# Mutating a nanobody against a SnoaL-like protein

The target is a SnoaL-like domain-containing protein from Actinomycetes.

Target sequence: MTSGDLATRYLTEVSNERDPERRRKAIEGLFDEAIRYVDQDGPVDGREAFIRRIDDLAALMGPATLFSLKRPAQGVDDLLVFHWQLGTPDDDPVLGGSDVAIVRNGRITRLYAVLD

Starting nanobody, numbered sequentially along the chain: QVQLQESGGGLVQPGGSLRLSCAASGFTIRSYILGWFRQAPGKEREFVAASGWISGSTNYADSVKGRFTISTDNAKNTVYLQMNSLNSGDTAVYYCAALRGLGLYYTDPSKYDYWGQGTQVTVSS

Predicted complex (target, then binder):
């Protein structure tokens, strides 16, 4: 699995997925059991805490709001970096940011989200 | 220079209505969670309502649900609070505030980045 595939799958199958059960299944497939995730609301540790954080964040989003990559994701060794934008398909993006991840055995073990 | 400026406060009778406005400058409201808070004399500032970006989800304190409506006008870079069925418990200084991005703790005033100066709402018999 390439760095681009993992970043794209995270954005489409997790960040943009509105069905909680499909989102949970995707997280179980893409993220390590001991995932550490950090954003502006602070760290969470473990897959269940991460699922809860993502569920809470999804509840803040409008129904048409989507994450997309600004440019192809980049990786070196176990490091994955990607840049995203958030908005509706027909309008300019309203928010952007960057994620840095550590990947082991095809799964994300650490993920840091930083707003632009 | 970031600024939030509230307007529309005043004196109103119980059961009446009032519309507060909050004009933002120095940033675009589209990328912020917009919140309204209020503070009565001798009390802590409390959450009233919040709206996400691009007319996203809205959230209300239980005490105002069904009576208050938050809305935005991106073209005017302005957030509004429509207050209906006002009662004496609504008397307070009302503040608008902005929180960057996807913050989950939007009911916590300590998390907000920018604040207005406040506008007084007085509900009196």
């Amino acid at each position: 699995m390439t760095s681009g595939d993992l970043a794209t799958r995270y954005l489409t199958e997790v960040s943009n997925e509105r069905d909680p059960e499909r989102r949970r299944k995707a997280i179980e497939g893409l993220f390590d059991e001991a995932i550490r995730y950090v954003d502006q609301d602070g760290p969470v540790d473990g897959r269940e805490a991460f699922i809860r954080r993502i569920d809470d964040l999804a509840a803040l989003m409008g129904p048409a709001t989507l994450f997309s990559l600004k440019r192809p994701a980049q990786g070196v060794d176990d490091l994955l970096v990607f840049h995203w934008q958030l908005g509706t398909p027909d309008d300019d993006p309203v928010l952007g940011g960057s994620d840095v991840a550590i990947v082991r055995n095809g799964r994300i073990t650490r993920l840091y989200a930083v707003l632009d | 220079q970031v600024q939030l400026q509230e307007s529309g406060g005043g004196l109103v009778q119980p059961g009446g209505s009032l519309r507060l406005s909050c004009a933002a400058s120095g940033f675009t409201i589209r990328s912020y969670i917009l919140g309204w808070f209020r503070q009565a004399p001798g009390k802590e500032r409390e959450f009233v309502a919040a709206s996400g970006w691009i007319s996203g989800s809205t959230n209300y304190a239980d005490s105002v649900k069904g009576r208050f409506t938050i809305s935005t006008d991106n073209a005017k870079n302005t957030v509004y609070l429509q207050m209906n069925s006002l009662n004496s418990g609504d008397t307070a200084v009302y503040y608008c505030a902005a929180l960057r991005g996807l913050g989950l703790y939007y009911t916590d005033p300590s998390k907000y980045d920018y604040w207005g100066q406040g506008t007084q709402v007085t509900v009196s018999s």

All structures and binding effects here are model predictions, so experiments might show something different.

## R to M at position 100

In the starting design, our first reference, R100 in the binder's CDR3 loop hydrogen bonds to the backbone of target D116 and, through its own backbone, to target Q40. Methionine is predicted to weaken binding.

M100 makes no lasting contact, although binder S31 gains a hydrogen bond to the backbone of target V94. Methionine lacks arginine's side-chain hydrogen bond donors, which probably costs the loop an anchor.

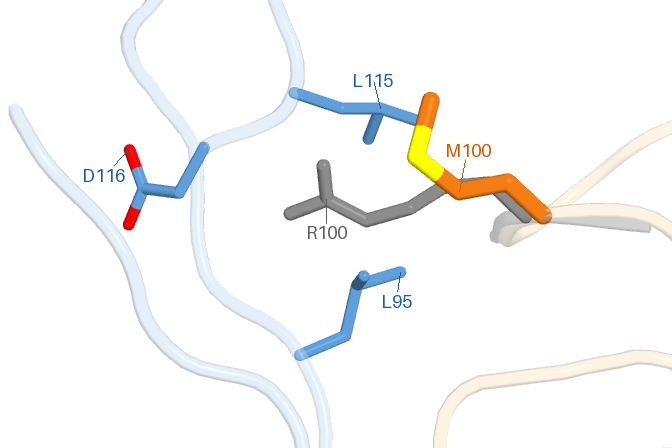
R to M at position 100, with the old side chain in gray, the new one in orange, and target L95, L115 and D116 in blue. Throughout, dashed lines are the polar contacts of just the one model drawn; the text follows the consensus of the predictions, so the two can differ.

## S to L at position 31

S31, in CDR1, only grazes target V94 and L95. With leucine here, the design is expected to be a weaker binder.

L31 and binder W53 both settle against target V94, and binder L102 reaches target M61. However, L102 loses its backbone hydrogen bond to target Q40, and binder Y106 leaves target L60. These CDR3 losses may outweigh the added hydrophobic contact.

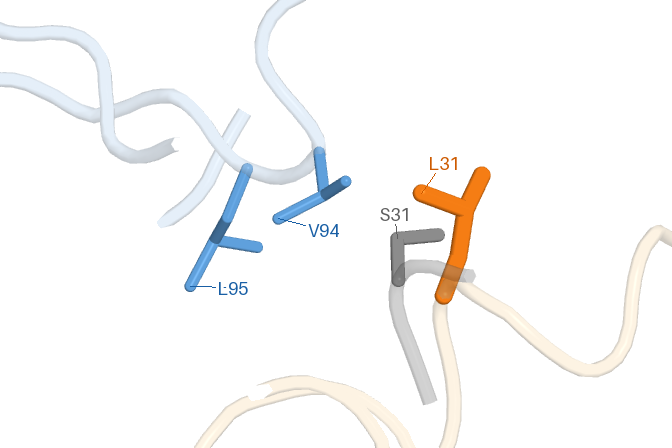
S to L at position 31, beside target V94 and L95.

## S to Y at position 31

The same serine, at the edge of target V94 and L95, now becomes tyrosine. Predicted binding is about the same, and the reference stays.

Y31 rests on target V94 and the pose shifts. Binder I54 trades target T88 for L86, binder R30 leaves target V94, and binder L102 meets target L57 but loses its bond to target Q40. Gains and losses seem to cancel here.

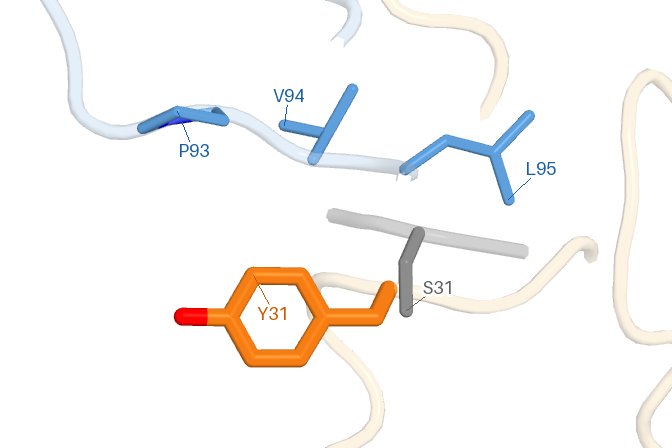
S to Y at position 31, with target P93, V94 and L95.

## R to M at position 30

R30, in CDR1, lies against target V94 and hydrogen bonds to the backbone of target D92. Methionine is expected to neither help nor hurt, and it is not kept.

M30 holds the V94 contact without the hydrogen bond. This suggests that arginine's long nonpolar stem matters more here than its charged tip.

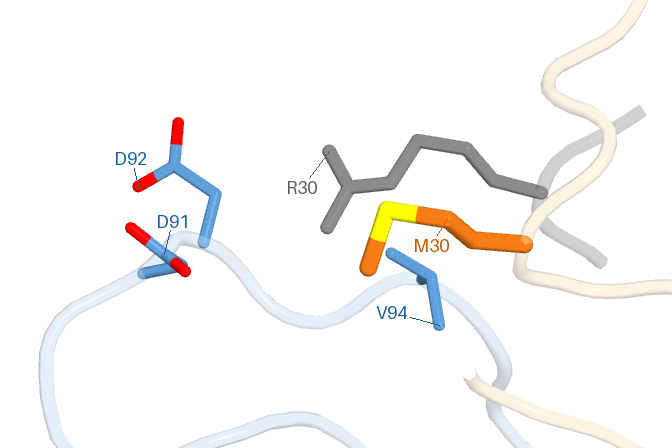
R to M at position 30, near target D91, D92 and V94.

## W to N at position 53

The binder's W53, in CDR2, leans on target L86. Asparagine is predicted to improve binding, and this design becomes the reference.

N53 has no stable contact of its own, but its surroundings rearrange. Binder I54 exchanges target T88 for L95, while binder S55 and L102 replace Y106 against target L60. Removing the bulky ring may let CDR2 sit better on this hydrophobic surface.

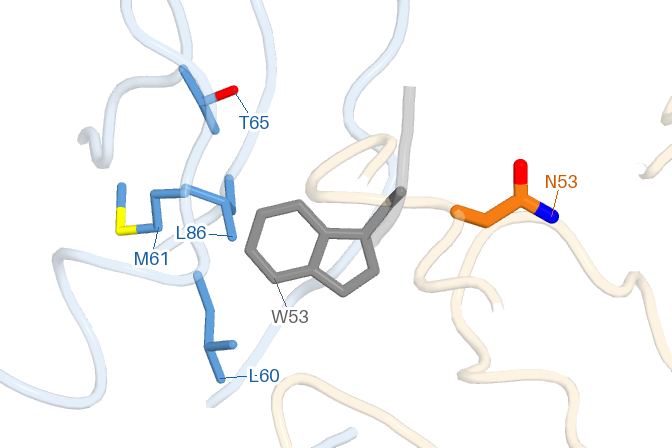
W to N at position 53, with target L60, M61, T65 and L86.

## G to H at position 101

G101, in CDR3, brushes target Q40, L95 and L115. By the model, the histidine design is far less likely to bind.

The pose shifts, yet H101 makes only faint contact with those residues and target L60. The loop may need glycine's small size or its unusual backbone freedom.

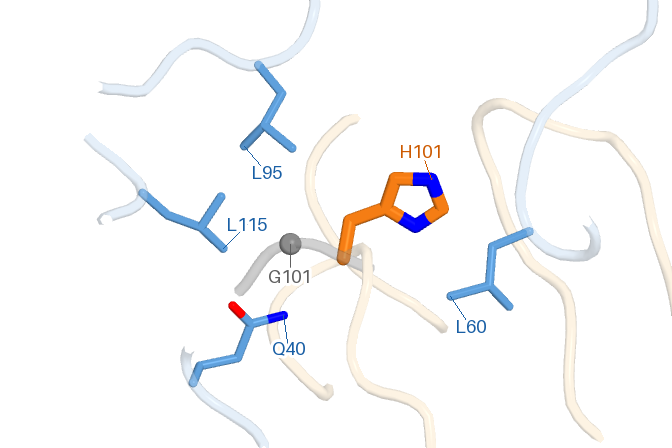
G to H at position 101, among target Q40, L60, L95 and L115.

## G to K at position 103

Further along CDR3, G103 makes a backbone hydrogen bond to target Q40. Lysine is expected to hurt badly.

The model cannot place this nanobody with confidence, so there are no new contacts to interpret. A long side chain may not fit where the loop runs so close to the target.

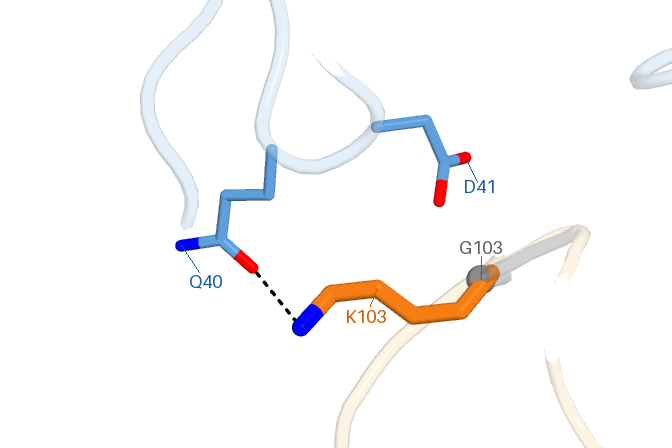
G to K at position 103, beside target Q40 and D41.

## R to S at position 30

In the current reference, binder R30 only skims target P93 and V94. Shortening it to serine is predicted to impair binding severely.

No reliable pose emerges, and the light contacts do not explain so large an effect. Since methionine is tolerated in the starting design, side-chain length may matter here.

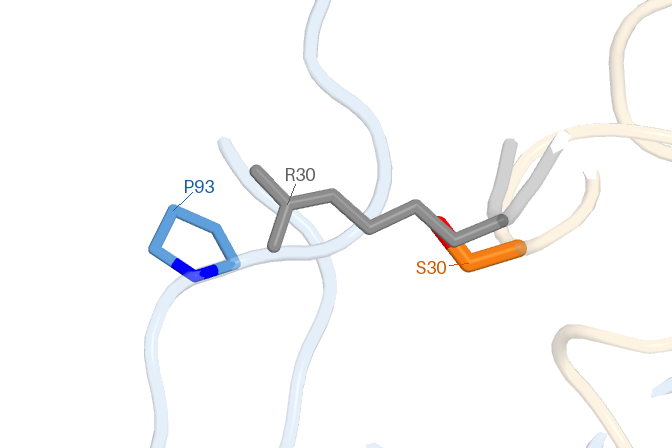
R to S at position 30, near target P93.

## Y to L at position 105

Y105, in CDR3, sits against target D41. The leucine design is expected to be a much weaker binder.

Its placement on the target is uncertain. Tyrosine's flat ring and polar hydroxyl may suit an aspartate neighbor better than a branched hydrocarbon does, or may support the loop's shape.

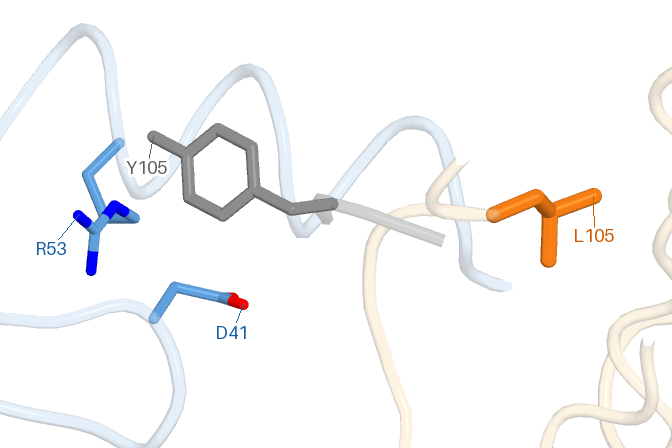
Y to L at position 105, with the variant laid onto the earlier design's pose beside target D41 and R53.

## L to H at position 99

L99, in CDR3, has only a glancing contact with target Q40. Histidine is predicted to weaken binding sharply.

The model settles on no convincing arrangement. That small contact hardly accounts for the result; perhaps leucine helps organize CDR3 in a way that a polar ring cannot.

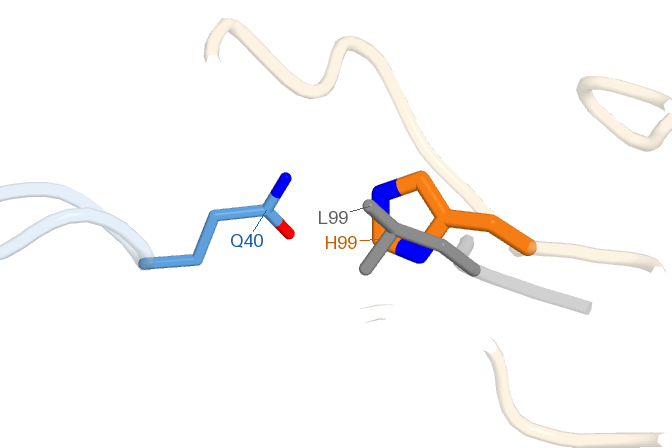
L to H at position 99, next to target Q40.

## G to S at position 103

Binder G103, whose backbone bonds to target Q40, now becomes serine. This mutation is predicted to strengthen binding and joins N53 in the reference.

S103 hydrogen bonds to target D41 instead, and binder S55 gains contact with target M61. Binder R100, L102 and L104 lose packing against target L115, L60 and D41, respectively. Serine is probably small enough to fit where lysine does not, and its hydroxyl is a natural partner for aspartate.

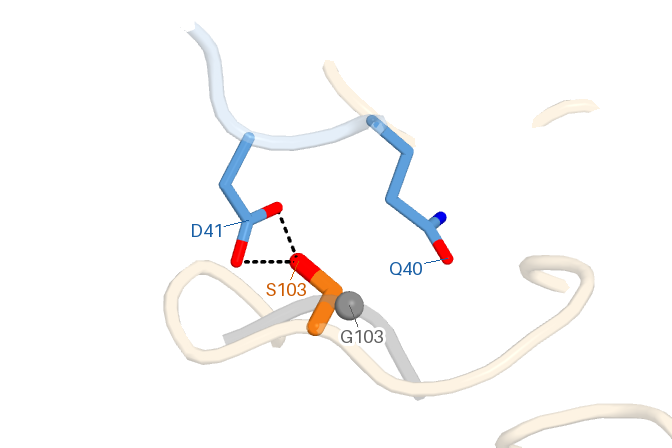
G to S at position 103, with target Q40 and D41.

## L to P at position 102

In this reference, L102 of CDR3 holds target Q40 through a backbone hydrogen bond. Proline makes the design less likely to bind, by the model.

P102 keeps the bond and adds contact with target L57 and M61, so the contacts do not explain the loss. Proline's rigid ring may strain the loop.

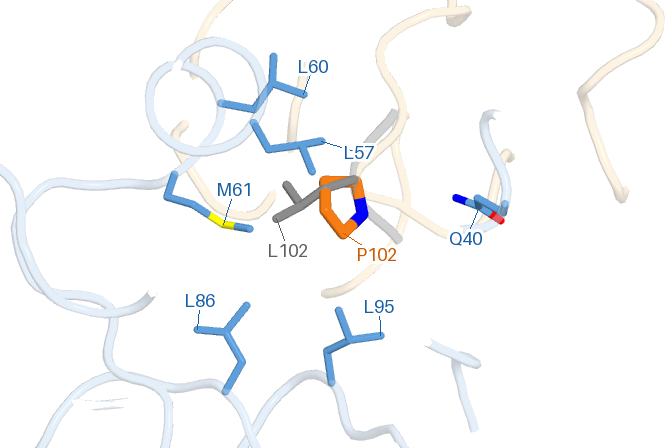
L to P at position 102, among target residues including Q40, L57 and M61.

## L to A at position 104

L104, in CDR3, nestles against target D56, L57 and L60 while its backbone bonds to target D41. Alanine leaves predicted binding essentially unchanged, so the reference keeps leucine.

A104 retains the backbone bond and the D56 contact. Binder I33 and S57 move onto target L60, and S57 bonds to the backbone of target M61, while binder S55 loses its hold on both. This rearrangement may make up for the smaller side chain.

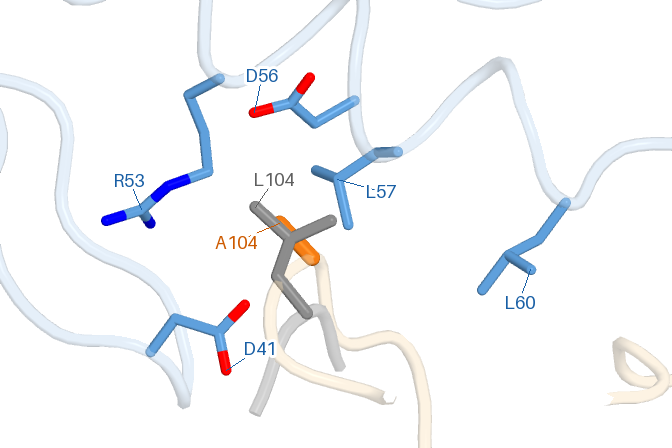
L to A at position 104, with target D41, R53, D56, L57 and L60.

## S to I at position 103

Binder S103 hydrogen bonds to target D41. Swapping it for isoleucine is expected to hurt a great deal.

The model finds no dependable pose. Isoleucine has no hydroxyl and branches right beside the backbone, so it probably crowds this polar spot.

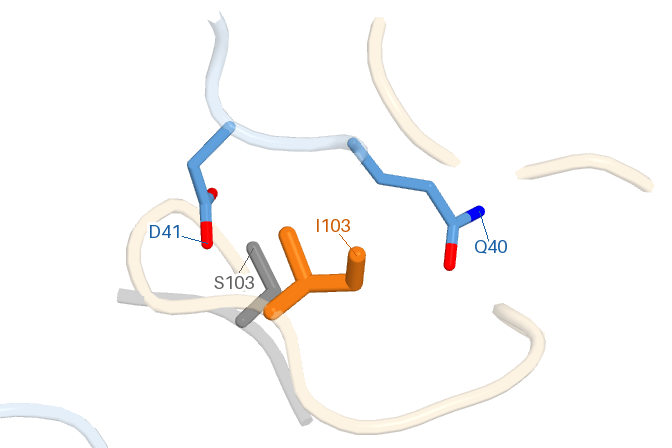
S to I at position 103, near target Q40 and D41.

## S to F at position 57

The binder's S57, in CDR2, is just within reach of target L60. With phenylalanine, the design is expected to be a stronger binder, and it becomes the reference.

F57 packs against that leucine, and binder R100 regains contact with target L115. The aromatic ring likely covers hydrophobic surface that serine is too short and polar to use.

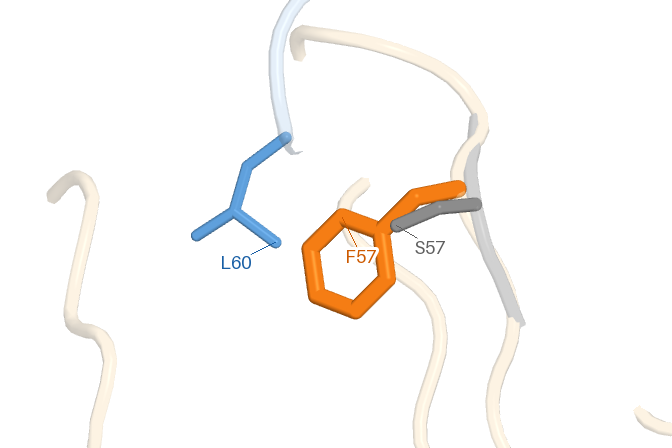
S to F at position 57, beside target L60.

## S to M at position 103

Methionine now replaces binder S103, the hydrogen bond partner of target D41. It is predicted to impair binding greatly, and serine stays.

M103 presses against target Q40 and D41, and binder L104 also packs against D41. But the serine's hydrogen bond is gone, as is the one from binder L102's backbone to Q40. As with lysine and isoleucine, bulk seems to disturb this close, polar fit.

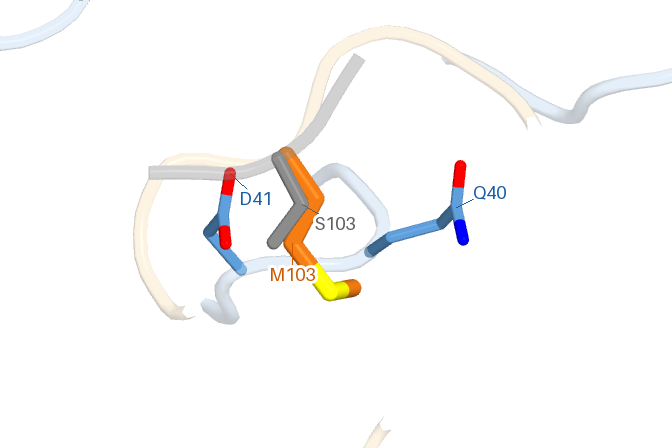
S to M at position 103, with target Q40 and D41.

## The final design

The best design carries W to N at position 53, S to F at position 57 and G to S at position 103. By the model, it is far more likely to bind than the starting nanobody, and its interface is predicted with confidence.

Final sequence: QVQLQESGGGLVQPGGSLRLSCAASGFTIRSYILGWFRQAPGKEREFVAASGNISGFTNYADSVKGRFTISTDNAKNTVYLQMNSLNSGDTAVYYCAALRGLSLYYTDPSKYDYWGQGTQVTVSS

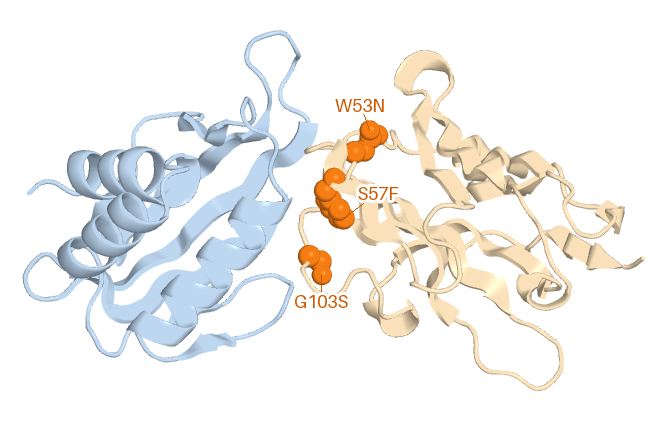
The whole final complex, with the target in pale blue, the binder in pale orange and the side chains that differ from the start as orange spheres.

## What this target wants from a binder

The predictions favor a CDR3 that hydrogen bonds closely to target Q40 and D41, through the backbones of binder R100, L102 and L104 and through S103. They prefer arginine at position 100, which also reaches target L115 and D116, a small polar serine at 103, and tyrosine at 105 against target D41. Position 104 accepts alanine as well as leucine.

On the hydrophobic surface nearby, the model favors nonpolar partners: binder I54 on target L86, V94 and L95, and binder F57 on target L60. Binder S55 adds a bond to the backbone of target L60 and contact with target M61. Binder position 53 does better with asparagine than with bulky tryptophan, and position 30 appears to want a long side chain beside target V94.

The predictions argue against large residues at binder position 103, histidine at 99 or 101, methionine at 100, proline at 102, leucine at 31 or 105, and serine at 30. Added packing brings no predicted gain in the designs that give up the backbone hydrogen bond from binder L102 to target Q40.